Designing a minibinder against a Chloroflexota CHRD domain-containing protein

The target was a CHRD domain-containing protein from a Chloroflexota bacterium, possibly just one domain of it.

Target sequence: MVTPVHAPPPAAMVPMTAVFAIRPSSAGGAGGSVSVTLSGGTAHYHLVVTGLRPGSTHAIHDHLGSCAAAGSSNHLTVLAVPTASPAGVITVDTSVRAVDAGSGRIVIVYATANATVISGCADL

Starting design: DFFGFLKGKSVEEKMEYAENAIAKVEKMIKKEKSKKDKDNLEILLGYLKFFLAIVKQEKKENQ

Backbone model:
């Protein structure tokens, strides 16, 4: 016997897009945007990170929680560890499960490739 | 538009809907024994949490 209530078919779940601000954690920290598109079971992140030292490398992580409490141990995923362009900009395209995107998640841009000092953060 | 039935509702009404729906779907996931049905419920949960994120952003912009 089929248990009650099934999720709608994926075709009924139209794509949704929103843009969230990356706010510097201190003066001179990383800024930018996180554009998230949900389609079916996948959330696509398009990140544009600005205000970086040219050629610097930055860990970018997905955590549970809020930017106000970003120093917690709620690490979920390494999204990227990219290097800033000569213009001091990072662009990242990556995907996570839809259930791992949305309210209660944050994107942290660290000051270096070591995930220790937070430079910028976006609340989803 | 999956959330079109909420068009014209206040930010507070949209948040209440999303929060209640999230709680209900989380309960359904815990009871669900079918992997396929659990996976589909998790997709719905993701859309609900994302809708809530959008509504929270809308609330901040209105303050």
């Amino acid at each position: 016997m089929v248990t009650p209530v099934h999720a709608p078919p994926p075709a009924a779940m139209v794509p949704m897009t929103a843009v969230f601000a990356i706010r510097p954690s201190s003066a001179g920290g990383a800024g930018g945007s996180v554009s998230v598109t949900l389609s079916g079971g996948t959330a696509h992140y398009h990140l544009v990170v600005t205000g970086l030292r040219p050629g610097s490398t930055h860990a970018i992580h997905d955590h549970l929680g809020s930017c106000a409490a970003a120093g917690s141990s709620n690490h979920l995923t390494v999204l990227a560890v990219p290097t800033a362009s000569p213009a001091g900009v990072i662009t990242v395209d990556t995907s996570v499960r839809a259930v791992d995107a949305g309210s209660g998640r944050i994107v942290i841009v660290y000051a270096t490739a070591n995930a220790t000092v937070i430079s910028g953060c976006a609340d989803l | 538009d999956f959330f079109g039935f909420l068009k014209g509702k206040s930010v507070e009404e949209k948040m209440e809907y999303a929060e209640n729906a999230i709680a209900k779907v989380e309960k359904m996931i815990k009871k669900e024994k079918s992997k396929k049905d659990k996976d589909n419920l998790e997709i719905l949960l993701g859309y609900l949490k994302f809708f809530l994120a959008i509504v929270k952003q809308e609330k901040k912009e209105n303050q």

This 63-residue minibinder lay with its second helix across the target's strands. Binder Y47, F50 and I54 covered a largely hydrophobic patch that included target M16, A18, F20 and L38. Binder L45, K49, A53 and K56 ran along the neighbouring helix and loop, from target V99 to S103, while binder F2 and F3 reached target M13 and M16 from an N-terminal loop.

All structures and binding changes here were computed, not observed. Each step edited the binder, starting from the running best, and was judged against that design.

Step 1. K49L replaced a lysine that made a backbone-to-backbone hydrogen bond with target S103 and held its positive charge near target R105. The edit was predicted to be helpful and became part of the running best. Leucine kept the hydrogen bond, which needs no particular side chain, and packed against target G102. The added packing may explain the gain, perhaps along with the removal of a like charge.

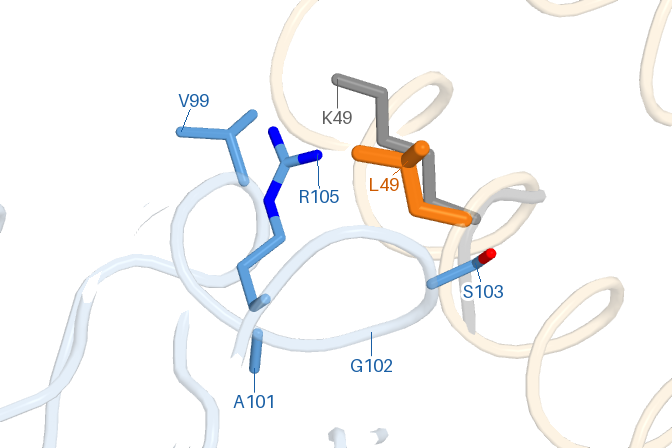
K49L beside target G102, S103 and R105, with the old side chain in gray, the new one in orange and target residues in blue. The close-ups each come from a single predicted structure, whose polar contacts are dashed; the text goes by what most predictions agree on, which may be fewer bonds.

Step 2. F3I+F50A+K56L changed a phenylalanine resting on target M16, another spanning target M16, T17, A18, F20, V36 and L38, and a lysine hydrogen-bonded to target S103. The combination was predicted to be very harmful and was dropped. The binder could no longer be placed with confidence. Removing the broadly packed ring at binder position 50 was a plausible cause, though the other edits may have contributed.

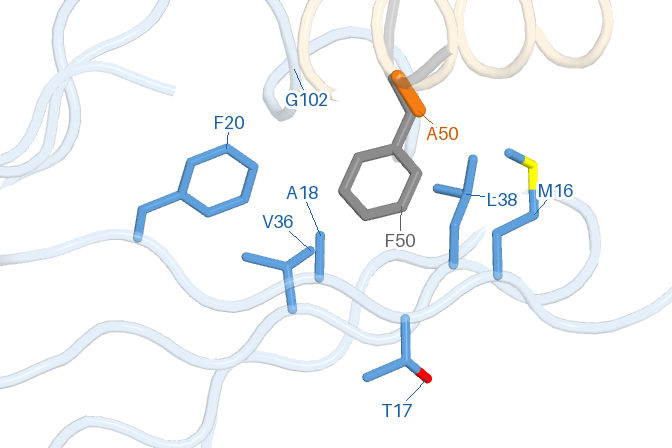
F50A, overlaid on the earlier design's pose, among target M16, A18, F20, V36 and L38.

Step 3. L52P altered a leucine in the second helix that lay against target S103. The prediction was that this would be severely harmful, so leucine stayed. No reliable bound arrangement emerged. Proline lacks the amide hydrogen needed for helical hydrogen bonding, so it probably distorted the helix that carried most of the interface.

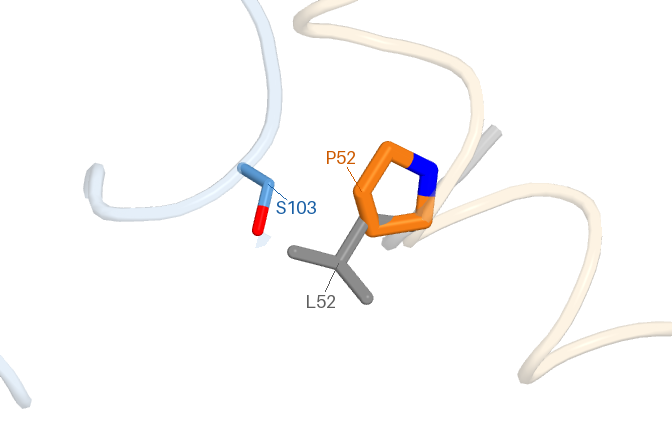
L52P next to target S103.

Step 4. F50W enlarged the ring seated among target M16, T17, A18, F20, V36 and L38. This was predicted to be highly harmful and was discarded. Tryptophan still touched target M16, T17, A18 and L38 but missed F20 and V36, and binder F3 came away from target M16. The larger ring apparently could not settle where phenylalanine had, so more hydrophobic surface did not mean better packing.

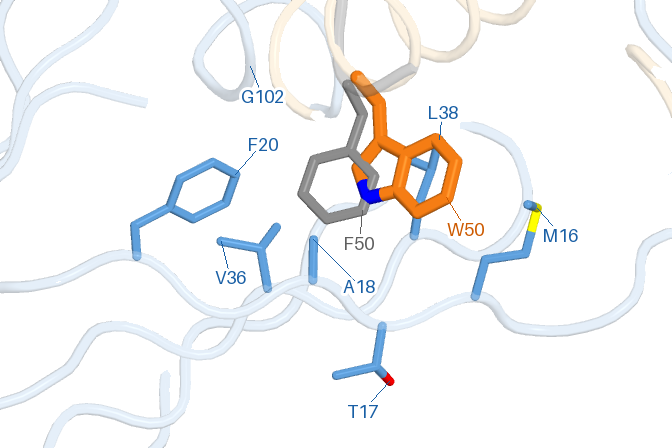
F50W with target M16, T17, A18, F20, V36 and L38.

Step 5. L44Y+Q57N+K60R involved three residues of the second helix. Binder L44 grazed target M13, binder Q57 packed on target F20 and hydrogen-bonded to the target V19 backbone, and binder K60 had no steady partner. Together the edits were predicted to be helpful, and all three joined the running best. Tyrosine packed on target P8, asparagine preserved the glutamine's contacts, and arginine lay against target D123 and hydrogen-bonded to its backbone. Binder M28 also met target V5, and binder A53 met target L124. The interface seemed to benefit from spreading at both ends, although no single edit could be credited.

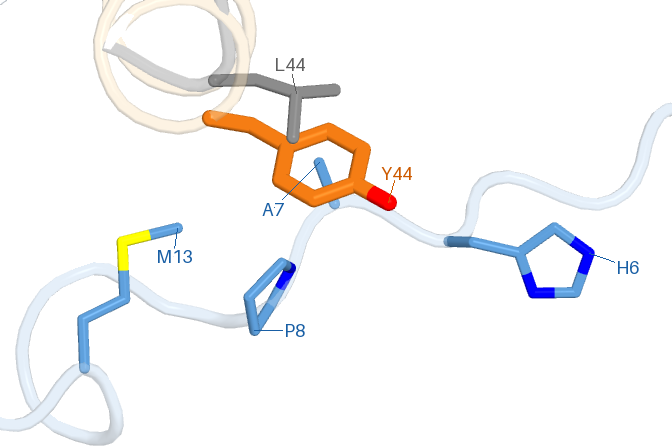
L44Y near target H6, A7, P8 and M13.

Step 6. K9Y changed a loop lysine that had no lasting contact with the target. It was predicted to be harmless but no improvement, and was not kept. Tyrosine found no partner either, presumably because the position lay outside the interface.

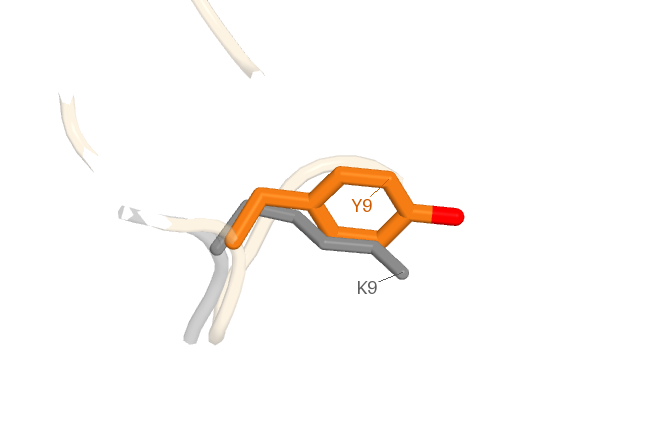
K9Y, with no target residue near enough to draw.

Step 7. V11L lengthened a side chain in the first helix that made no steady target contact. Predicted binding was essentially unchanged, and valine remained. The leucine likewise stayed clear of the target, so its extra carbon probably had nothing there to cover.

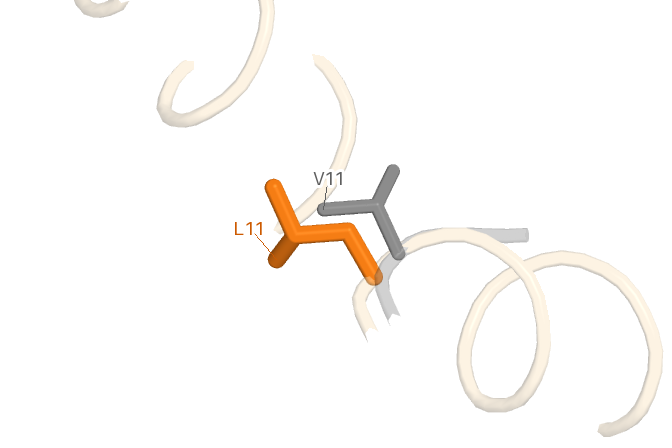
V11L, shown without any nearby target residue.

Step 8. D1S removed the acidic side chain of the binder's first residue, which did not engage the target. The edit was predicted to be neutral and was left out. Serine made no steady contact, and the lost charge appeared to matter little.

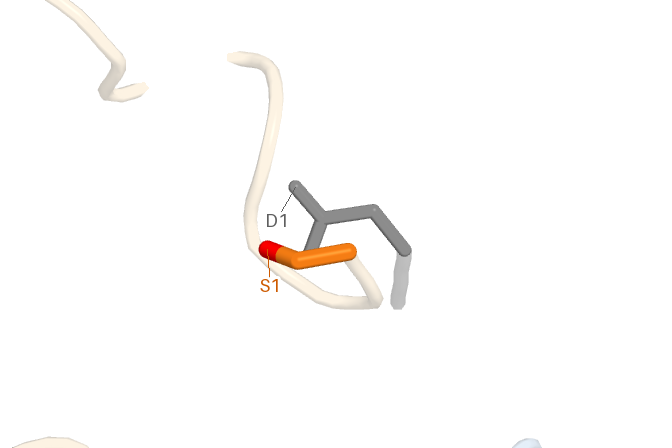
D1S, too far from the target for any of its residues to appear.

Step 9. A53Y put an aromatic ring in place of a methyl group nestled among target F20, G102, S103 and L124. It was predicted to be very harmful, and alanine was retained. The model gave no trustworthy pose. Alanine already touched the target on several sides, so tyrosine probably had no room unless the helix moved away.

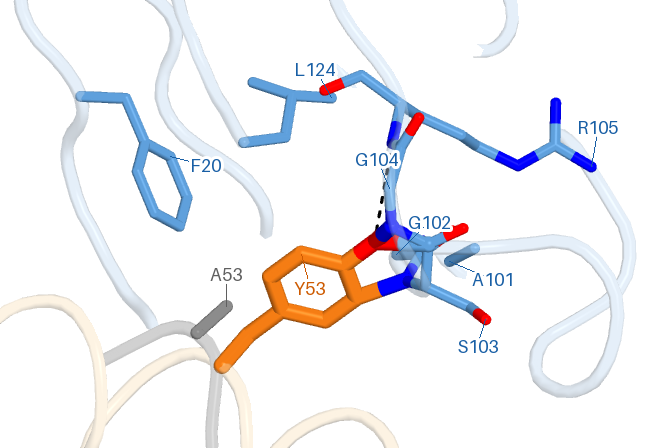
A53Y amid target F20, G102, S103 and L124.

Step 10. F2P+V11L+M15I changed a loop phenylalanine packed on target P8 and M13, plus two first-helix residues without steady target contacts. The set was predicted to be harmless, with no gain to carry forward. Proline touched target M13, V14 and M16, while the other two positions stayed out of contact. The loop may simply have traded one modest patch for another.

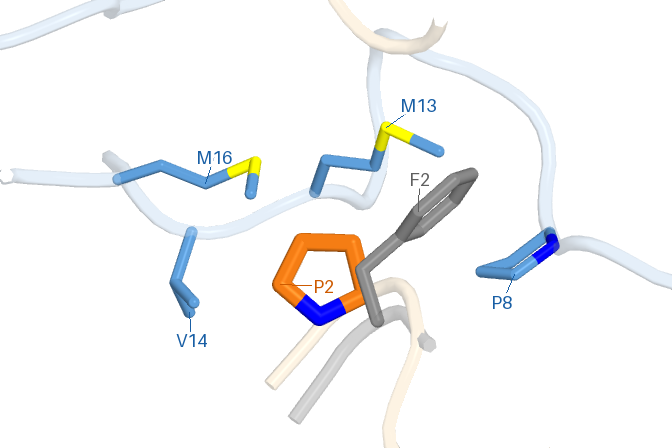
F2P with target P8, M13, V14 and M16.

Step 11. F2Y+L41Y+A53Q edited the ring on target P8 and M13, a leucine with no steady target contact, and the alanine enclosed by target F20, G102, S103 and L124. A strongly harmful effect was predicted, and the running best stood. Binder Y2 only brushed the target, and binder Y41 found no partner. Glutamine hydrogen-bonded to the target A101 backbone but lost target F20, while the bonds from binder L49 to target S103 and binder N57 to target V19 disappeared. Crowding at position 53 would fit both these losses and step 9, although it was not isolated here.

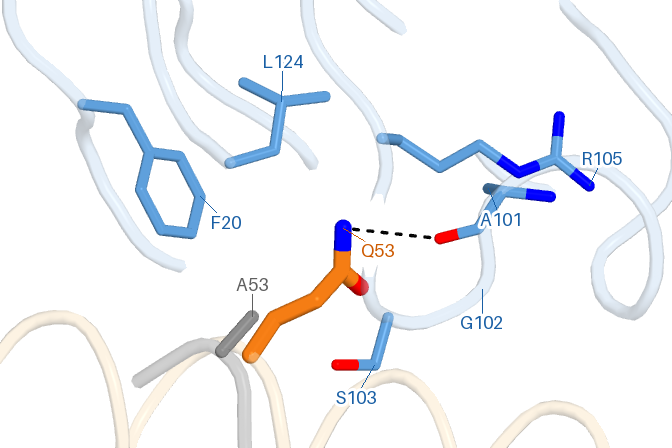
A53Q beside target F20, A101, G102, S103 and L124.

Step 12. E61Q neutralized a glutamate that formed a salt bridge with target R23 in the running best. The change was predicted to be harmless, though no better, and was not adopted. Glutamine had no steady contact, and binder Y44 picked up target P9. The bridge may have been worth little, as is common where water competes for charged groups at an interface's edge.

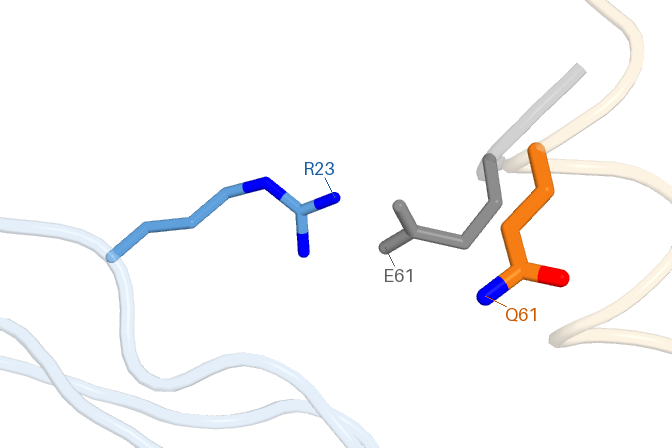
E61Q near target R23.

Step 13. A53I introduced a branched hydrophobic side chain where alanine touched target F20, G102, S103 and L124. This was predicted to be severely harmful and was rejected. No dependable pose was found. With aromatic, polar and aliphatic replacements all faring badly, the glutamine alongside other edits, size was the likeliest common problem.

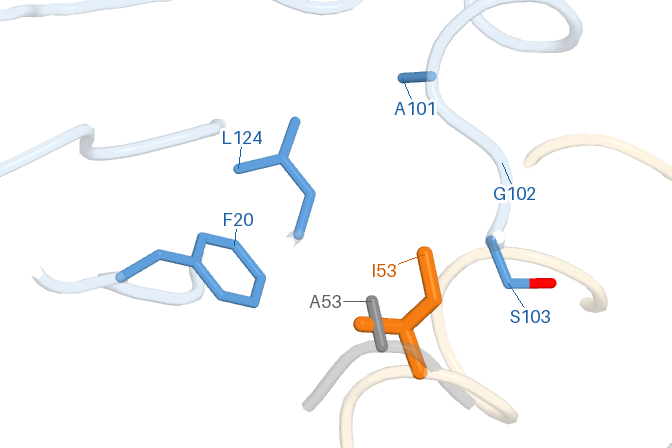
A53I among target F20, A101, G102, S103 and L124.

Step 14. F2P+Y47W+L49K changed the ring on target P8 and M13, the leucine against target G102 and S103, and binder Y47. That tyrosine packed on target M13, M16, L38 and G40 and hydrogen-bonded to the backbone of target V14 and G40. Overall the edits were predicted to be neutral, and none was kept. Proline lay on target M13 and M16. Tryptophan held the bond to target G40 and extended to target P15 and S39. Lysine kept the bond to target S103 but lost G102, and contacts from binder M28 to target V5 and binder I43 to target G40 also went. The broader ring may have offset the reversal of step 1, or leucine's advantage may have depended on its surroundings.

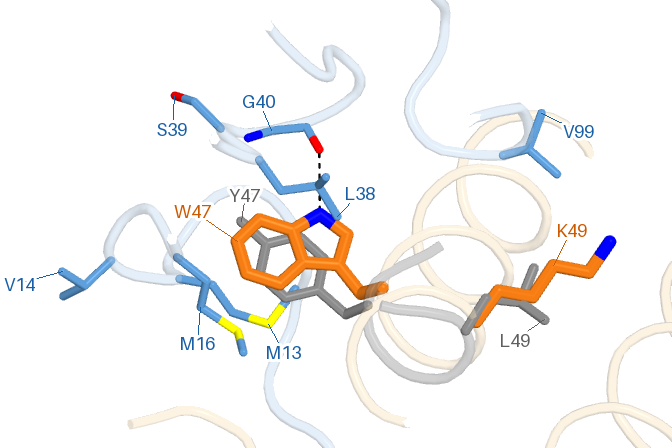
Y47W and L49K with target M13, M16, L38, S39, G40 and V99.

Step 15. F2P+K7E+K35G replaced the phenylalanine on target P8 and M13 and two lysines, one in a loop and one in the second helix, that lacked steady target contacts. The model predicted a harmless change with no benefit, so the running best carried on. Proline touched only target M16, and neither former lysine position gained a partner. Proline's repeated tolerance suggested that position 2 did not need a ring as large as phenylalanine's.

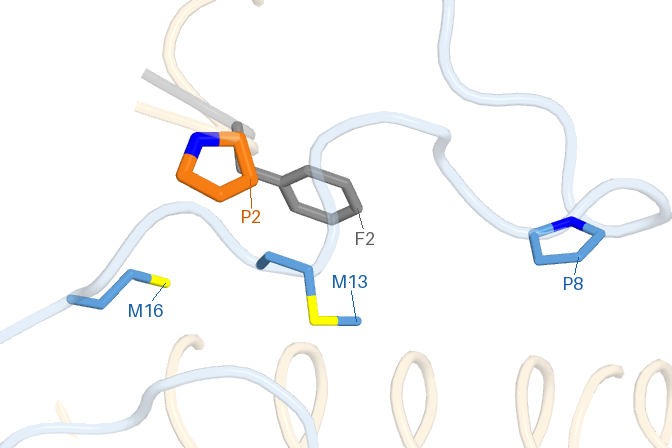
F2P near target P8, M13 and M16.

Step 16. Y44M+Y47R+F51I removed three aromatics: binder Y44 on target P8, binder Y47 on target M13, M16, L38 and G40, and binder F51, which skimmed target M16. Predicted binding stayed about level, and the edits were set aside. Methionine made only glancing contacts. Arginine packed on target A12, M16 and L38 and hydrogen-bonded to the backbone of target A11 and V14. Isoleucine settled on target M16, and binder N40 reached target P8. With its long stem and hydrogen-bonding tip, arginine plausibly covered both of tyrosine's roles.

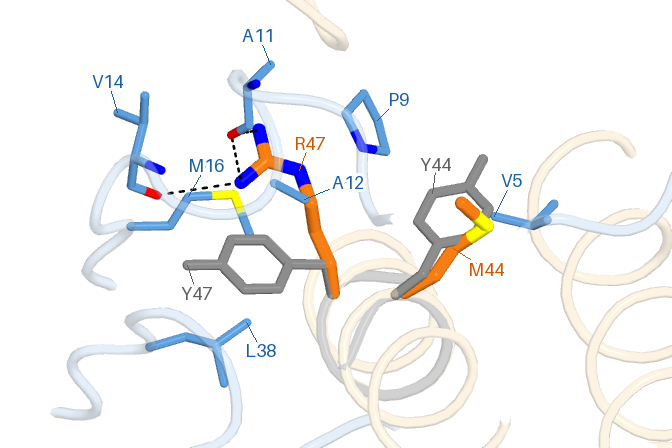
Y47R and Y44M with target V5, P9, A11, A12, V14, M16 and L38.

Step 17. L45A+Y47H+R60N shrank the leucine on target V99, the tyrosine bonded to target V14 and G40, and the arginine on target D123. The trio was predicted to be harmful and was not retained. Alanine scarcely reached target V99. Histidine kept target M13, M16, L38 and the bond to G40, but lost the bond to V14. Asparagine had no steady contact, and binder A53 lost target L124, although binder I54 gained target M16. Thinning several contacts at once probably added up, with the loss around the target's C-terminus a possible contributor.

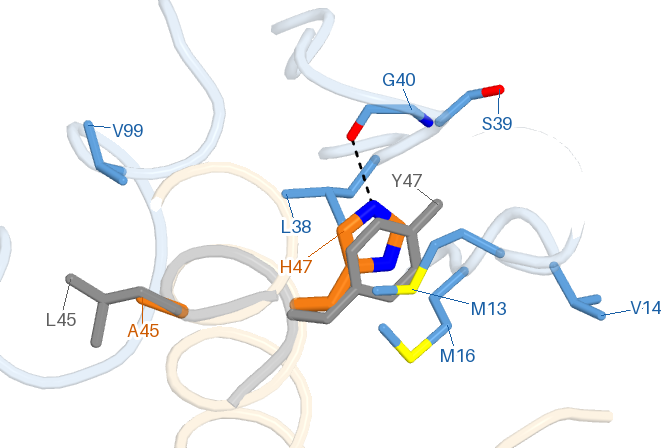
Y47H and L45A beside target M13, V14, M16, L38, G40 and V99.

Step 18. E42Q took the charge off a glutamate that lightly touched target V99. No real change in binding was predicted, and glutamate stayed. Glutamine grazed the same residue, and binder Y47 added a hydrogen bond to the target L38 backbone. The contacts did not explain why that bond brought no gain.

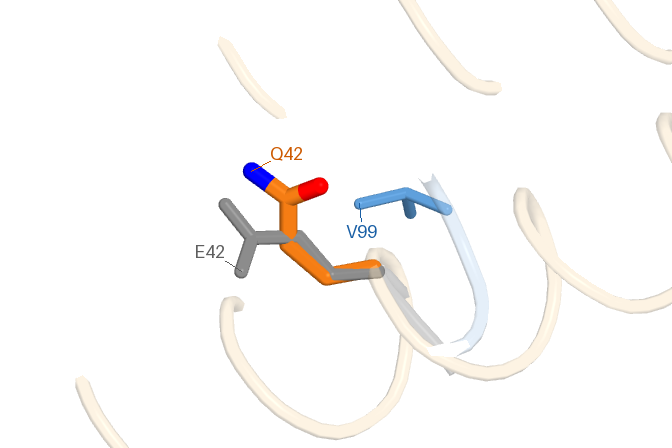
E42Q next to target V99.

Step 19. I43S+G46A+Y47L changed an isoleucine on target M13, G40 and G41, a glycine barely in reach of target L38, A98 and V99, and the tyrosine between target M13 and L38. These edits were predicted to be harmless, without improving on the running best, and were dropped. Serine lost contact, leucine touched only target L38, and alanine packed on target A98 and V99. Binder F3, L45 and L49 also lost their packing on target M16, V99 and G102, respectively. Alanine's snug fit and greater helix propensity may have compensated, but the contacts did not fully account for the result.

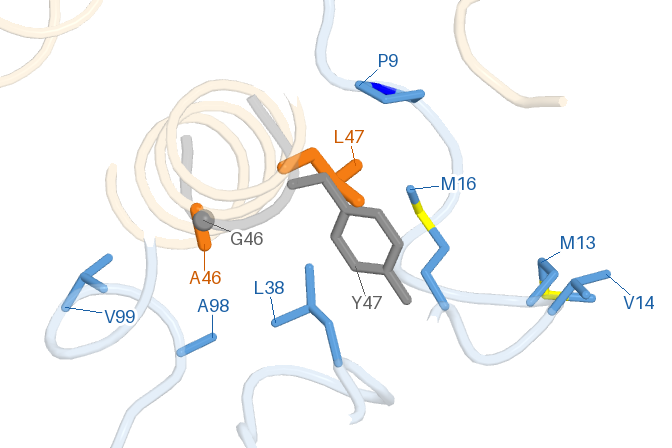
Y47L and G46A with target M13, M16, L38, A98 and V99.

The best design overall was the one from step 5, carrying L44Y+K49L+Q57N+K60R. It had a confidently modelled interface and was predicted to bind far better than the starting design.

Final design: DFFGFLKGKSVEEKMEYAENAIAKVEKMIKKEKSKKDKDNLEIYLGYLLFFLAIVKNEKRENQ

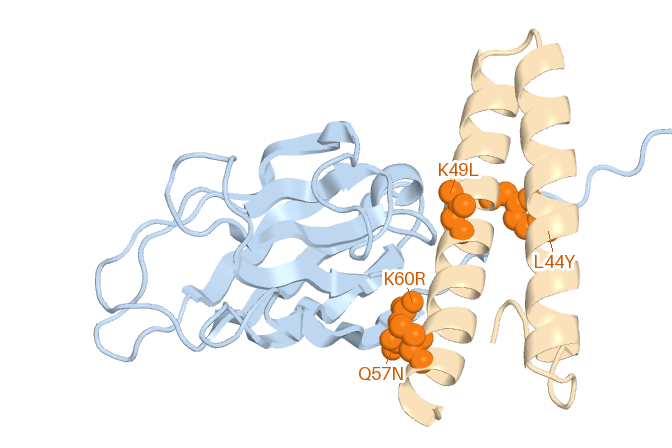
The final complex, with the target in pale blue, the binder in pale orange and side chains that differ from the start as orange spheres.

The predictions favored an unbroken helix with a closely fitted centre. At binder position 50 they favored phenylalanine, reaching target F20 and V36 as well as M16, A18 and L38. At position 53 they favored alanine, small enough to sit against target F20 and the G102–S103 loop, between the hydrogen bonds from binder positions 49 and 57. Tryptophan at 50, larger side chains at 53 and proline at 52 were the clearest things to avoid.

Around that centre, the predictions favored leucine at binder position 49, against target G102, though lysine was tolerated in one combination. They also favored tyrosine at 44, asparagine at 57 and arginine at 60 as a group, extending the interface to target P8 and D123. Binder position 47 accepted tyrosine, tryptophan, arginine or leucine in the combinations tried, all of which touched target L38, but shrinking positions 45, 47 and 60 together was disfavored. The salt bridge to target R23 appeared dispensable, and edits confined to positions away from the target brought no predicted gain.